User: The target is a Roadblock/LAMTOR2 domain-containing protein from Neisseriaceae.

Target sequence: MDSNVRMIELTLQDLNASSSDITASALISSDGLPIATALPHDVIADRVGGMTAALLALGNRATRELRCGTMSQVTVQGDDGLIVLVQASPESLLIITAKHEAKLGLILLSARQAVKQMSEWIEE

Starting nanobody sequence: QLQLVESGGGLVQAGGSLRLSCTASGSFSAPGWFRQGPGKEREFVAYINDGGSIIYYADSVKGRFTISRDNAKNTLYLQMNSLKSEDTAVYYCAAHDLAADYRLVWGKGTRVTVSS

The two are predicted to dock like this:
């Protein structure tokens, strides 16, 4: 395994361990390919990649059409959990799932920290 | 600004042991140890998170190297046992500077030479 990918994977594992509310995380390329994951073993990484790419495309389109500036995050609230997508680099995104009761502000703070920690390891 | 200083490198015969230290000038979030052999790219060696609950080793050193940290001394360690000639490299510690928005900082490195 590439050293950079290993460091990203370890950062994702540490992100999950840093909060009892974070349940999974992954770094996904903007075209939907998983770069590194810390997902439950029964979750298919390629499907997460595809879902992330679709959310990115829709989010970018919506912010442009409705004149909301540059997309910075997508949040999807379910009745059993929260999905947060943030830009990690120009060509990659961090996706996080969390418990329903998680505080979005704290999740976003943790996501920003993880993005900064893995930024050295993310290839252009 | 965080500064990292490695020590403990040197010349050792194959099968021998060395203990590397990395002393930080302040608080840090640890990624771990890396190395760069002659004519090679820098490669990952070992990782330990802040709480010590996640520890990971490169396959080439697993079972021979042990990473640890002493938070009271702001020091990261690498115990290297059963050294082989392919372990010859400059060893670097790296950590994130909490006061500088988690910017990654590298030490200057310490040379380890393993002779046959």
């Amino acid at each position: 395994m590439d050293s950079n990918v290993r460091m990203i994977e370890l950062t994702l594992q540490d992100l999950n361990a840093s909060s009892s509310d974070i349940t999974a995380s992954a770094l996904i390329s903007s075209d939907g390919l998983p770069i590194a994951t810390a997902l439950p073993h029964d979750v298919i990484a390629d499907r997460v990649g595809g879902m992330t790419a679709a959310l990115l495309a829709l989010g970018n389109r919506a912010t442009r059409e409705l004149r909301c500036g540059t997309m910075s995050q997508v949040t999807v609230q379910g009745d059993d959990g929260l999905i947060v997508l943030v830009q990690a680099s120009p060509e990659s995104l961090l996706i996080i799932t969390a418990k329903h009761e998680a505080k979005l502000g704290l999740i976003l703070l943790s996501a920003r920290q993880a993005v900064k920690q893995m930024s050295e390891w993310i290839e252009e | 600004q965080l500064q990292l200083v490695e020590s403990g490198g040197g010349l050792v015969q194959a099968g021998g042991s060395l203990r590397l230290s990395c002393t930080a000038s302040g608080s840090f979030s640890a990624p771990g140890w890396f190395r760069q052999g002659p004519g090679k790219e820098r490669e990952f060696v070992a990782y330990i998170n802040d709480g010590g609950s996640i520890i990971y080793y490169a396959d080439s050193v697993k079972g021979r190297f042990t990473i640890s940290r002493d938070n009271a001394k702001n020091t990261l360690y690498l115990q290297m046992n059963s050294l082989k000639s392919e372990d010859t490299a400059v060893y670097y510690c790296a950590a994130h500077d909490l006061a500088a928005d988690y910017r990654l900082v590298w030490g200057k490195g310490t040379r380890v030479t393993v002779s046959s």

Model: All structures and binding outcomes here are predictions, with no experimental measurements behind them.

User: What does R103K in the nanobody do?

Model: Predicted affinity rises, and this design becomes the current lead. R103 has no consistent target contact, and K103 only grazes the target's E120. Nearby, the binder's H96 now rests against target W121 and hydrogen-bonds to it, while binder L104 gains a backbone hydrogen bond to E120. The benefit may therefore come indirectly, through how the loop sits.

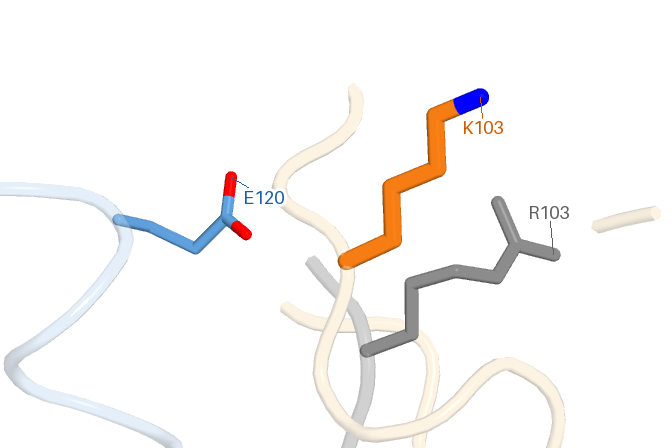
R103K beside target E120, with the old side chain in gray, the new one in orange and the target in blue. Here and below, any dashes link polar atoms that lie close in one sampled model; the description keeps to bonds found in a majority of the models.

User: With K103 in place, what about N49I?

Model: Predicted affinity falls sharply, so N49 stays. The asparagine lies against the target's D14 and hydrogen-bonds to it, whereas the isoleucine design has no reliable modelled placement. A likely reason is that a hydrocarbon side chain cannot donate a hydrogen bond to that carboxylate.

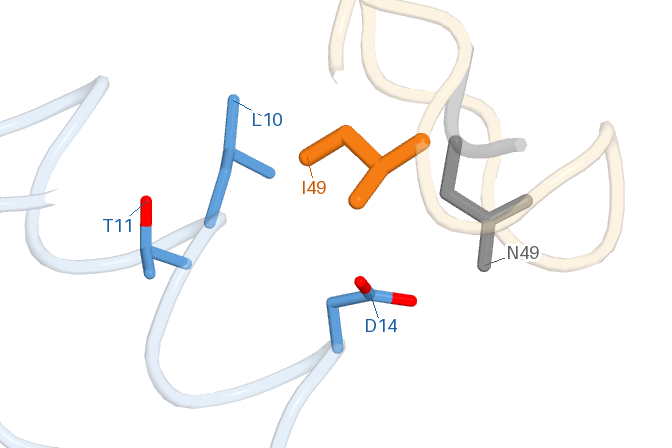
N49I laid onto the earlier design's pose, with target L10, T11 and D14.

User: How does Y102F fare?

Model: It lowers predicted affinity and is not kept. Y102 sits against target K116 and Q117, and phenylalanine retains both and adds Q113. However, binder H96 loses its contacts with target W121, and binder L104 loses its backbone hydrogen bond to target E120. Those neighbouring losses may explain the fall.

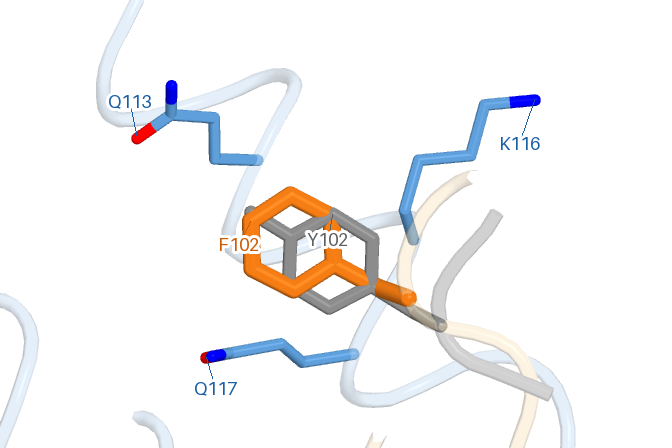
Y102F with target Q113, K116 and Q117.

User: What happens with Y47L?

Model: There is a large fall in predicted affinity, and the current lead keeps Y47. Tyrosine covers M7 and L10, a hydrophobic patch on a target helix. With leucine, the binding arrangement becomes uncertain. Although also hydrophobic, leucine probably cannot match the reach and flat face of the ring.

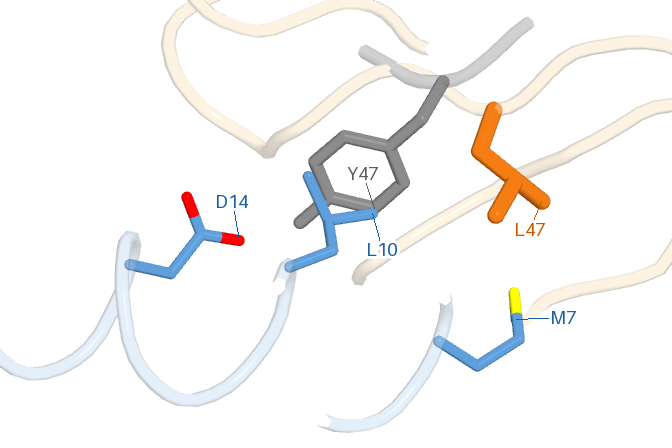
Y47L with target M7, L10 and D14.

User: And L98V?

Model: Predicted affinity rises, so V98 joins K103 in the current lead. Neither leucine nor the smaller, beta-branched valine makes a lasting contact with the target, so the contacts do not explain the gain.

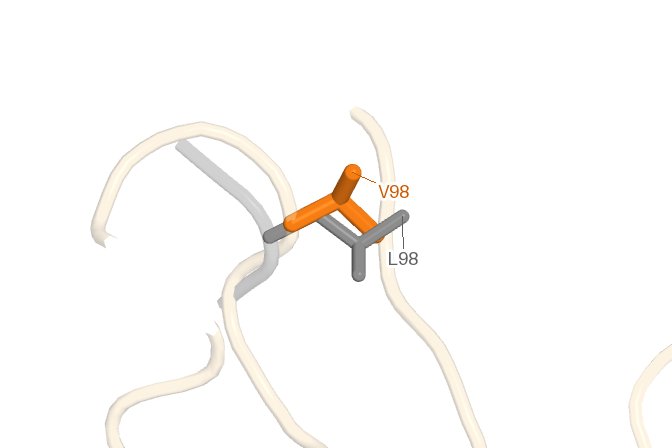
L98V, with no target residue close enough to be drawn.

User: What does Y56L do?

Model: This replacement sends predicted affinity far down and is dropped. Y56 lies along target R6 and L10 and hydrogen-bonds to R6, while the leucine design cannot be placed with confidence. Leucine is shorter and has no polar tip, and either difference could matter beside an arginine.

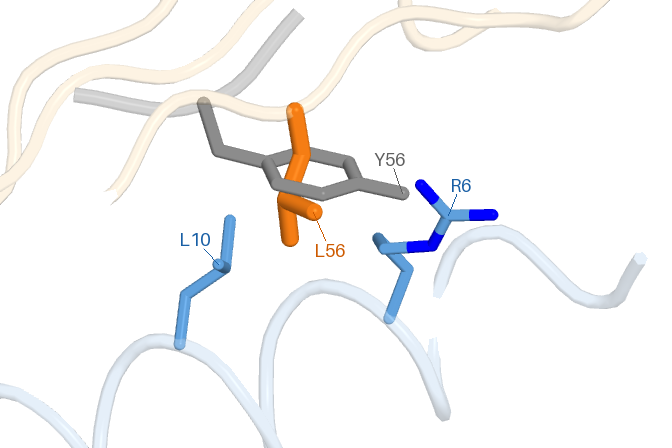
Y56L with target R6 and L10.

User: How about Y102G?

Model: Predicted affinity falls steeply, so Y102 remains. In the current lead, it rests on target Q113, K116 and Q117 and hydrogen-bonds to Q113. The glycine design yields no dependable complex. Removing the side chain presumably uncovers this stretch of helix and may also loosen the binder's loop.

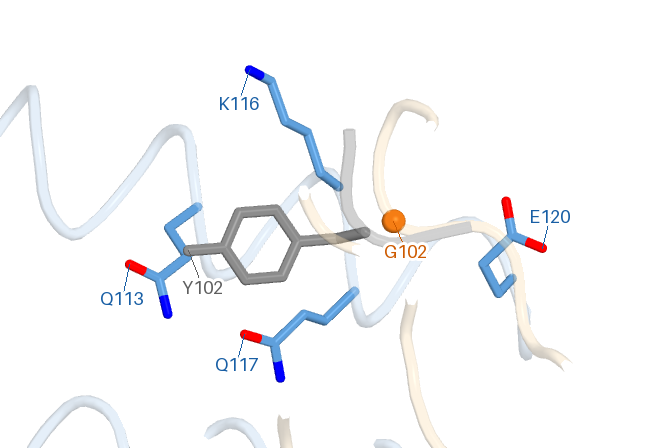
Y102G laid onto the earlier design's pose, with target Q113, K116, Q117 and E120.

User: What comes of N49M?

Model: Predicted affinity ends up far below that of the current lead, which keeps N49 and its hydrogen bond to target D14. No trustworthy binding mode emerges for methionine. Since flexible methionine and branched isoleucine both fare badly, the missing polar group is a likelier cause than branching.

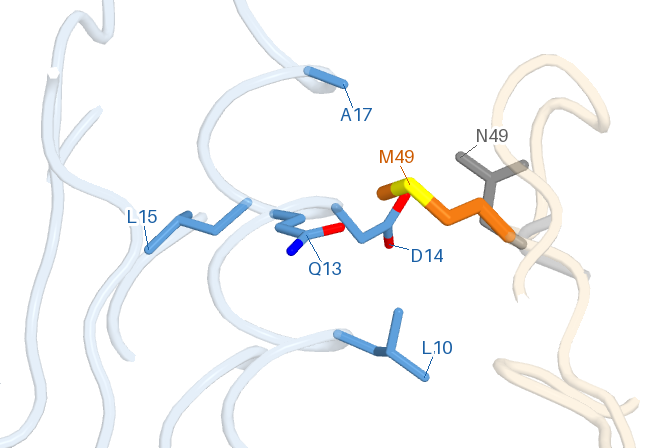
N49M laid onto the earlier design's pose, with target L10, Q13, D14, L15 and A17.

User: What is the effect of Y56E?

Model: Predicted affinity holds about level, and the current lead is unchanged. Glutamate still lies against target R6 and L10, and a salt bridge to R6 takes the place of tyrosine's hydrogen bond. Binder Y57 adds a backbone hydrogen bond to R6, and target E124 gains a contact from binder L104 and a hydrogen bond from binder W106. Together these may offset the loss of the ring.

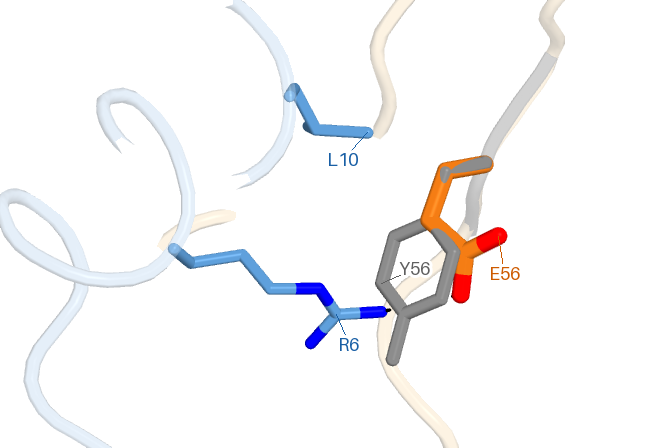
Y56E with target R6 and L10.

User: And I54P?

Model: A steep fall in predicted affinity leaves I54 in place. Isoleucine leans on target Q13 and D14, but the proline design has no convincing fit. Proline restricts the backbone and lacks an amide hydrogen, so it may distort this segment as well as remove those contacts.

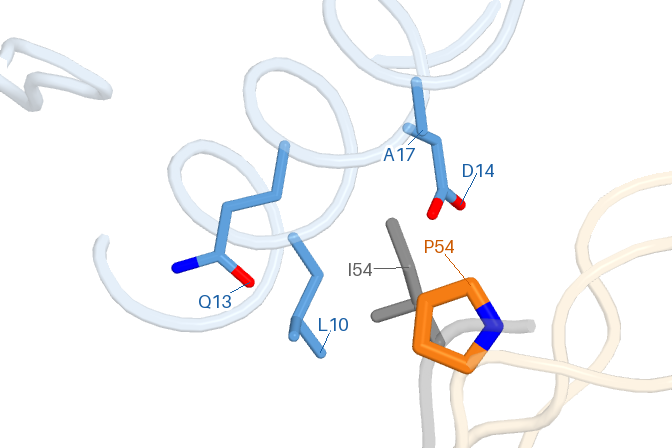
I54P with target L10, Q13, D14 and A17.

User: How does S29K compare?

Model: Predicted affinity hardly moves, so the replacement is not carried forward. S29 only skims target Q113 and Q117. Lysine settles against Q117 and forms a salt bridge with target D14, while binder Y102 loses its hydrogen bond to Q113. The gains and the loss may roughly cancel.

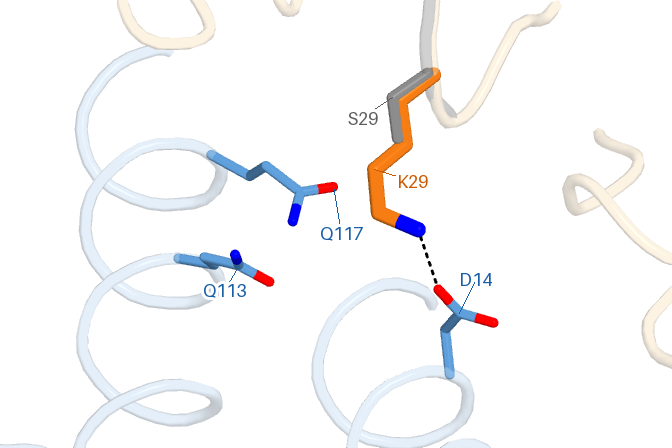
S29K with target D14, Q113 and Q117.

User: What about S29T?

Model: Here predicted affinity rises, and the current lead now carries T29, V98 and K103. Where serine brushes target Q113 and Q117, threonine brushes only Q117, and binder N49 no longer sits as snugly against target D14. These contacts do not account for the rise. Threonine's branching might steady the local backbone.

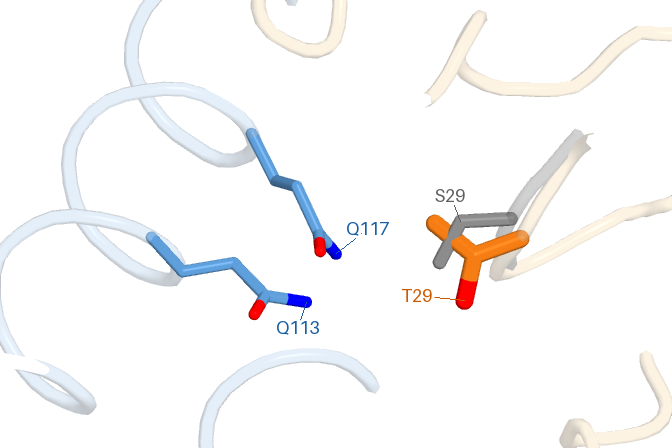
S29T with target Q113 and Q117.

User: What does L104W do to that design?

Model: Predicted affinity falls a long way, and L104 is retained. Leucine fits against target E120 and W121, with a backbone hydrogen bond to E120. With tryptophan, the nanobody's position is unresolved, suggesting that the large ring is too bulky here.

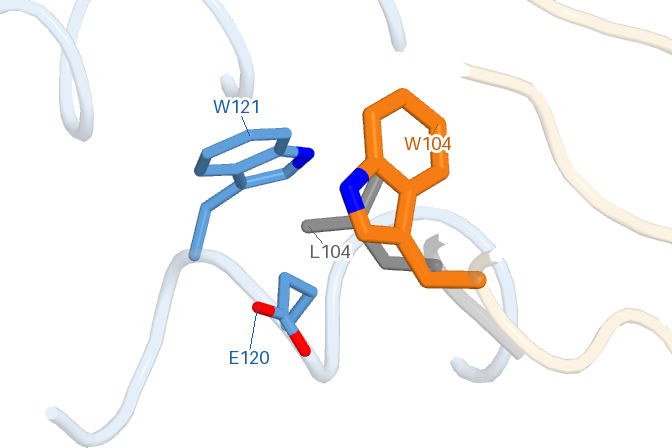
L104W with target E120 and W121.

User: How does A30F turn out?

Model: It brings a large fall in predicted affinity, so A30 stays. Alanine makes only glancing contact with target M7 and Q117, whereas phenylalanine presses on target M7, L10 and T11. Meanwhile, binder Y47 loses its contact with M7, and binder L104 loses its backbone hydrogen bond to target E120. The ring seems to make its own contacts by crowding out existing ones.

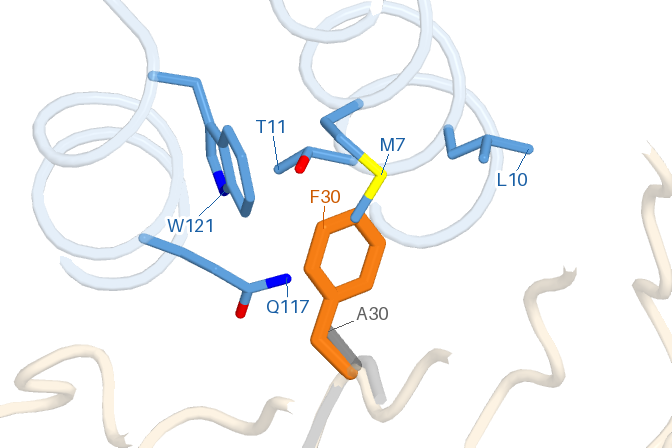
A30F with target M7, L10, T11, Q117 and W121.

User: What does Y102F do now that T29 and V98 are present?

Model: Predicted affinity is essentially unchanged, and the current lead keeps tyrosine. Phenylalanine covers the same target residues, Q113, K116 and Q117, without the hydrogen bond to Q113. The earlier losses at binder H96 and L104 do not recur. This suggests that the ring does most of the work, while the cost of removing the hydroxyl depends on the surrounding sequence.

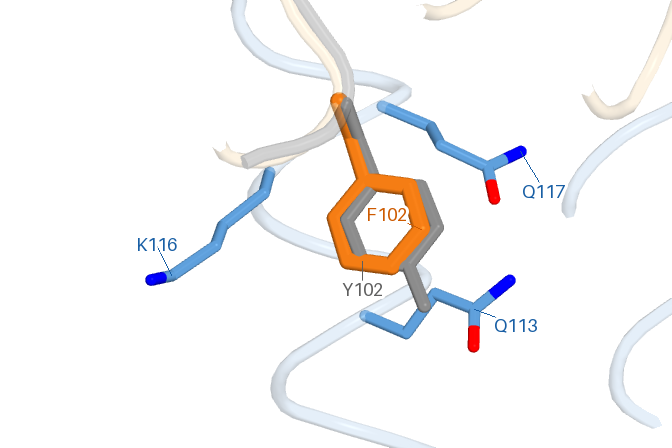
Y102F with target Q113, K116 and Q117.

User: And Y56R?

Model: There is no clear change in predicted affinity, so Y56 stays. Arginine keeps the contact with target L10, gives up target R6 and hydrogen-bonds to target Q13 instead. Tyrosine, glutamate and arginine can each touch L10 while reaching a polar partner, which may be why they are tolerated and leucine is not.

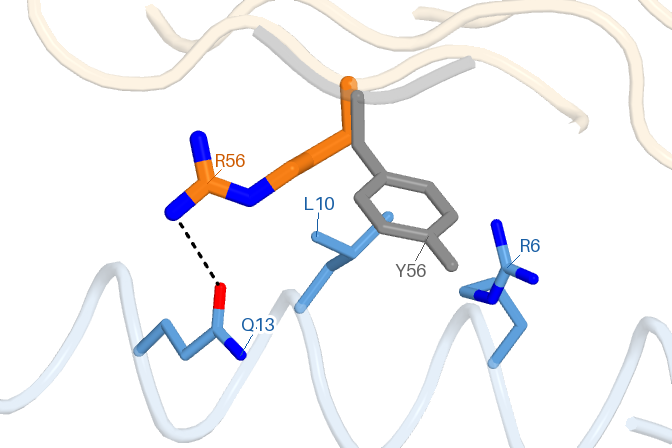
Y56R with target R6, L10 and Q13.

User: Which design ranks highest overall?

Model: The one combining S29T, L98V and R103K. Its predicted affinity is far above that of the starting nanobody, and its interface is modelled with confidence.

Its sequence: QLQLVESGGGLVQAGGSLRLSCTASGSFTAPGWFRQGPGKEREFVAYINDGGSIIYYADSVKGRFTISRDNAKNTLYLQMNSLKSEDTAVYYCAAHDVAADYKLVWGKGTRVTVSS

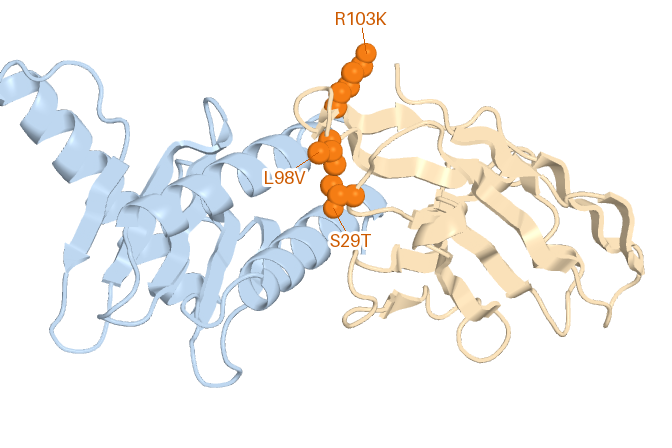
The whole final complex, with the target in pale blue, the binder in pale orange and the side chains that differ from the start as orange spheres.

User: What does this target want from a binder?

Model: The predictions favor hydrophobic cover for the target's helical M7, L10 and W121. The binder supplies it through aromatic F34, F44, Y47 and W106 and the medium-sized L104, although F34, F44 and W106 are never varied here. Binder I54 covers target Q13 and D14, and an aromatic ring at binder position 102, most consistently tyrosine, spans target Q113, K116 and Q117.

They also favor polar partners around that core. Binder N49 hydrogen-bonds to target D14, binder H96 hydrogen-bonds to target W121, and binder D101 forms a salt bridge with target K116. Binder position 56 appears to need a side chain with a polar end, whether neutral, negative or positive. T29, V98 and K103 are preferred despite making little or no direct contact.

In the binder, the predictions argue against nonpolar replacements at 49, leucine at 47 or 56, proline at 54, glycine at 102 and bulky rings at 30 or 104.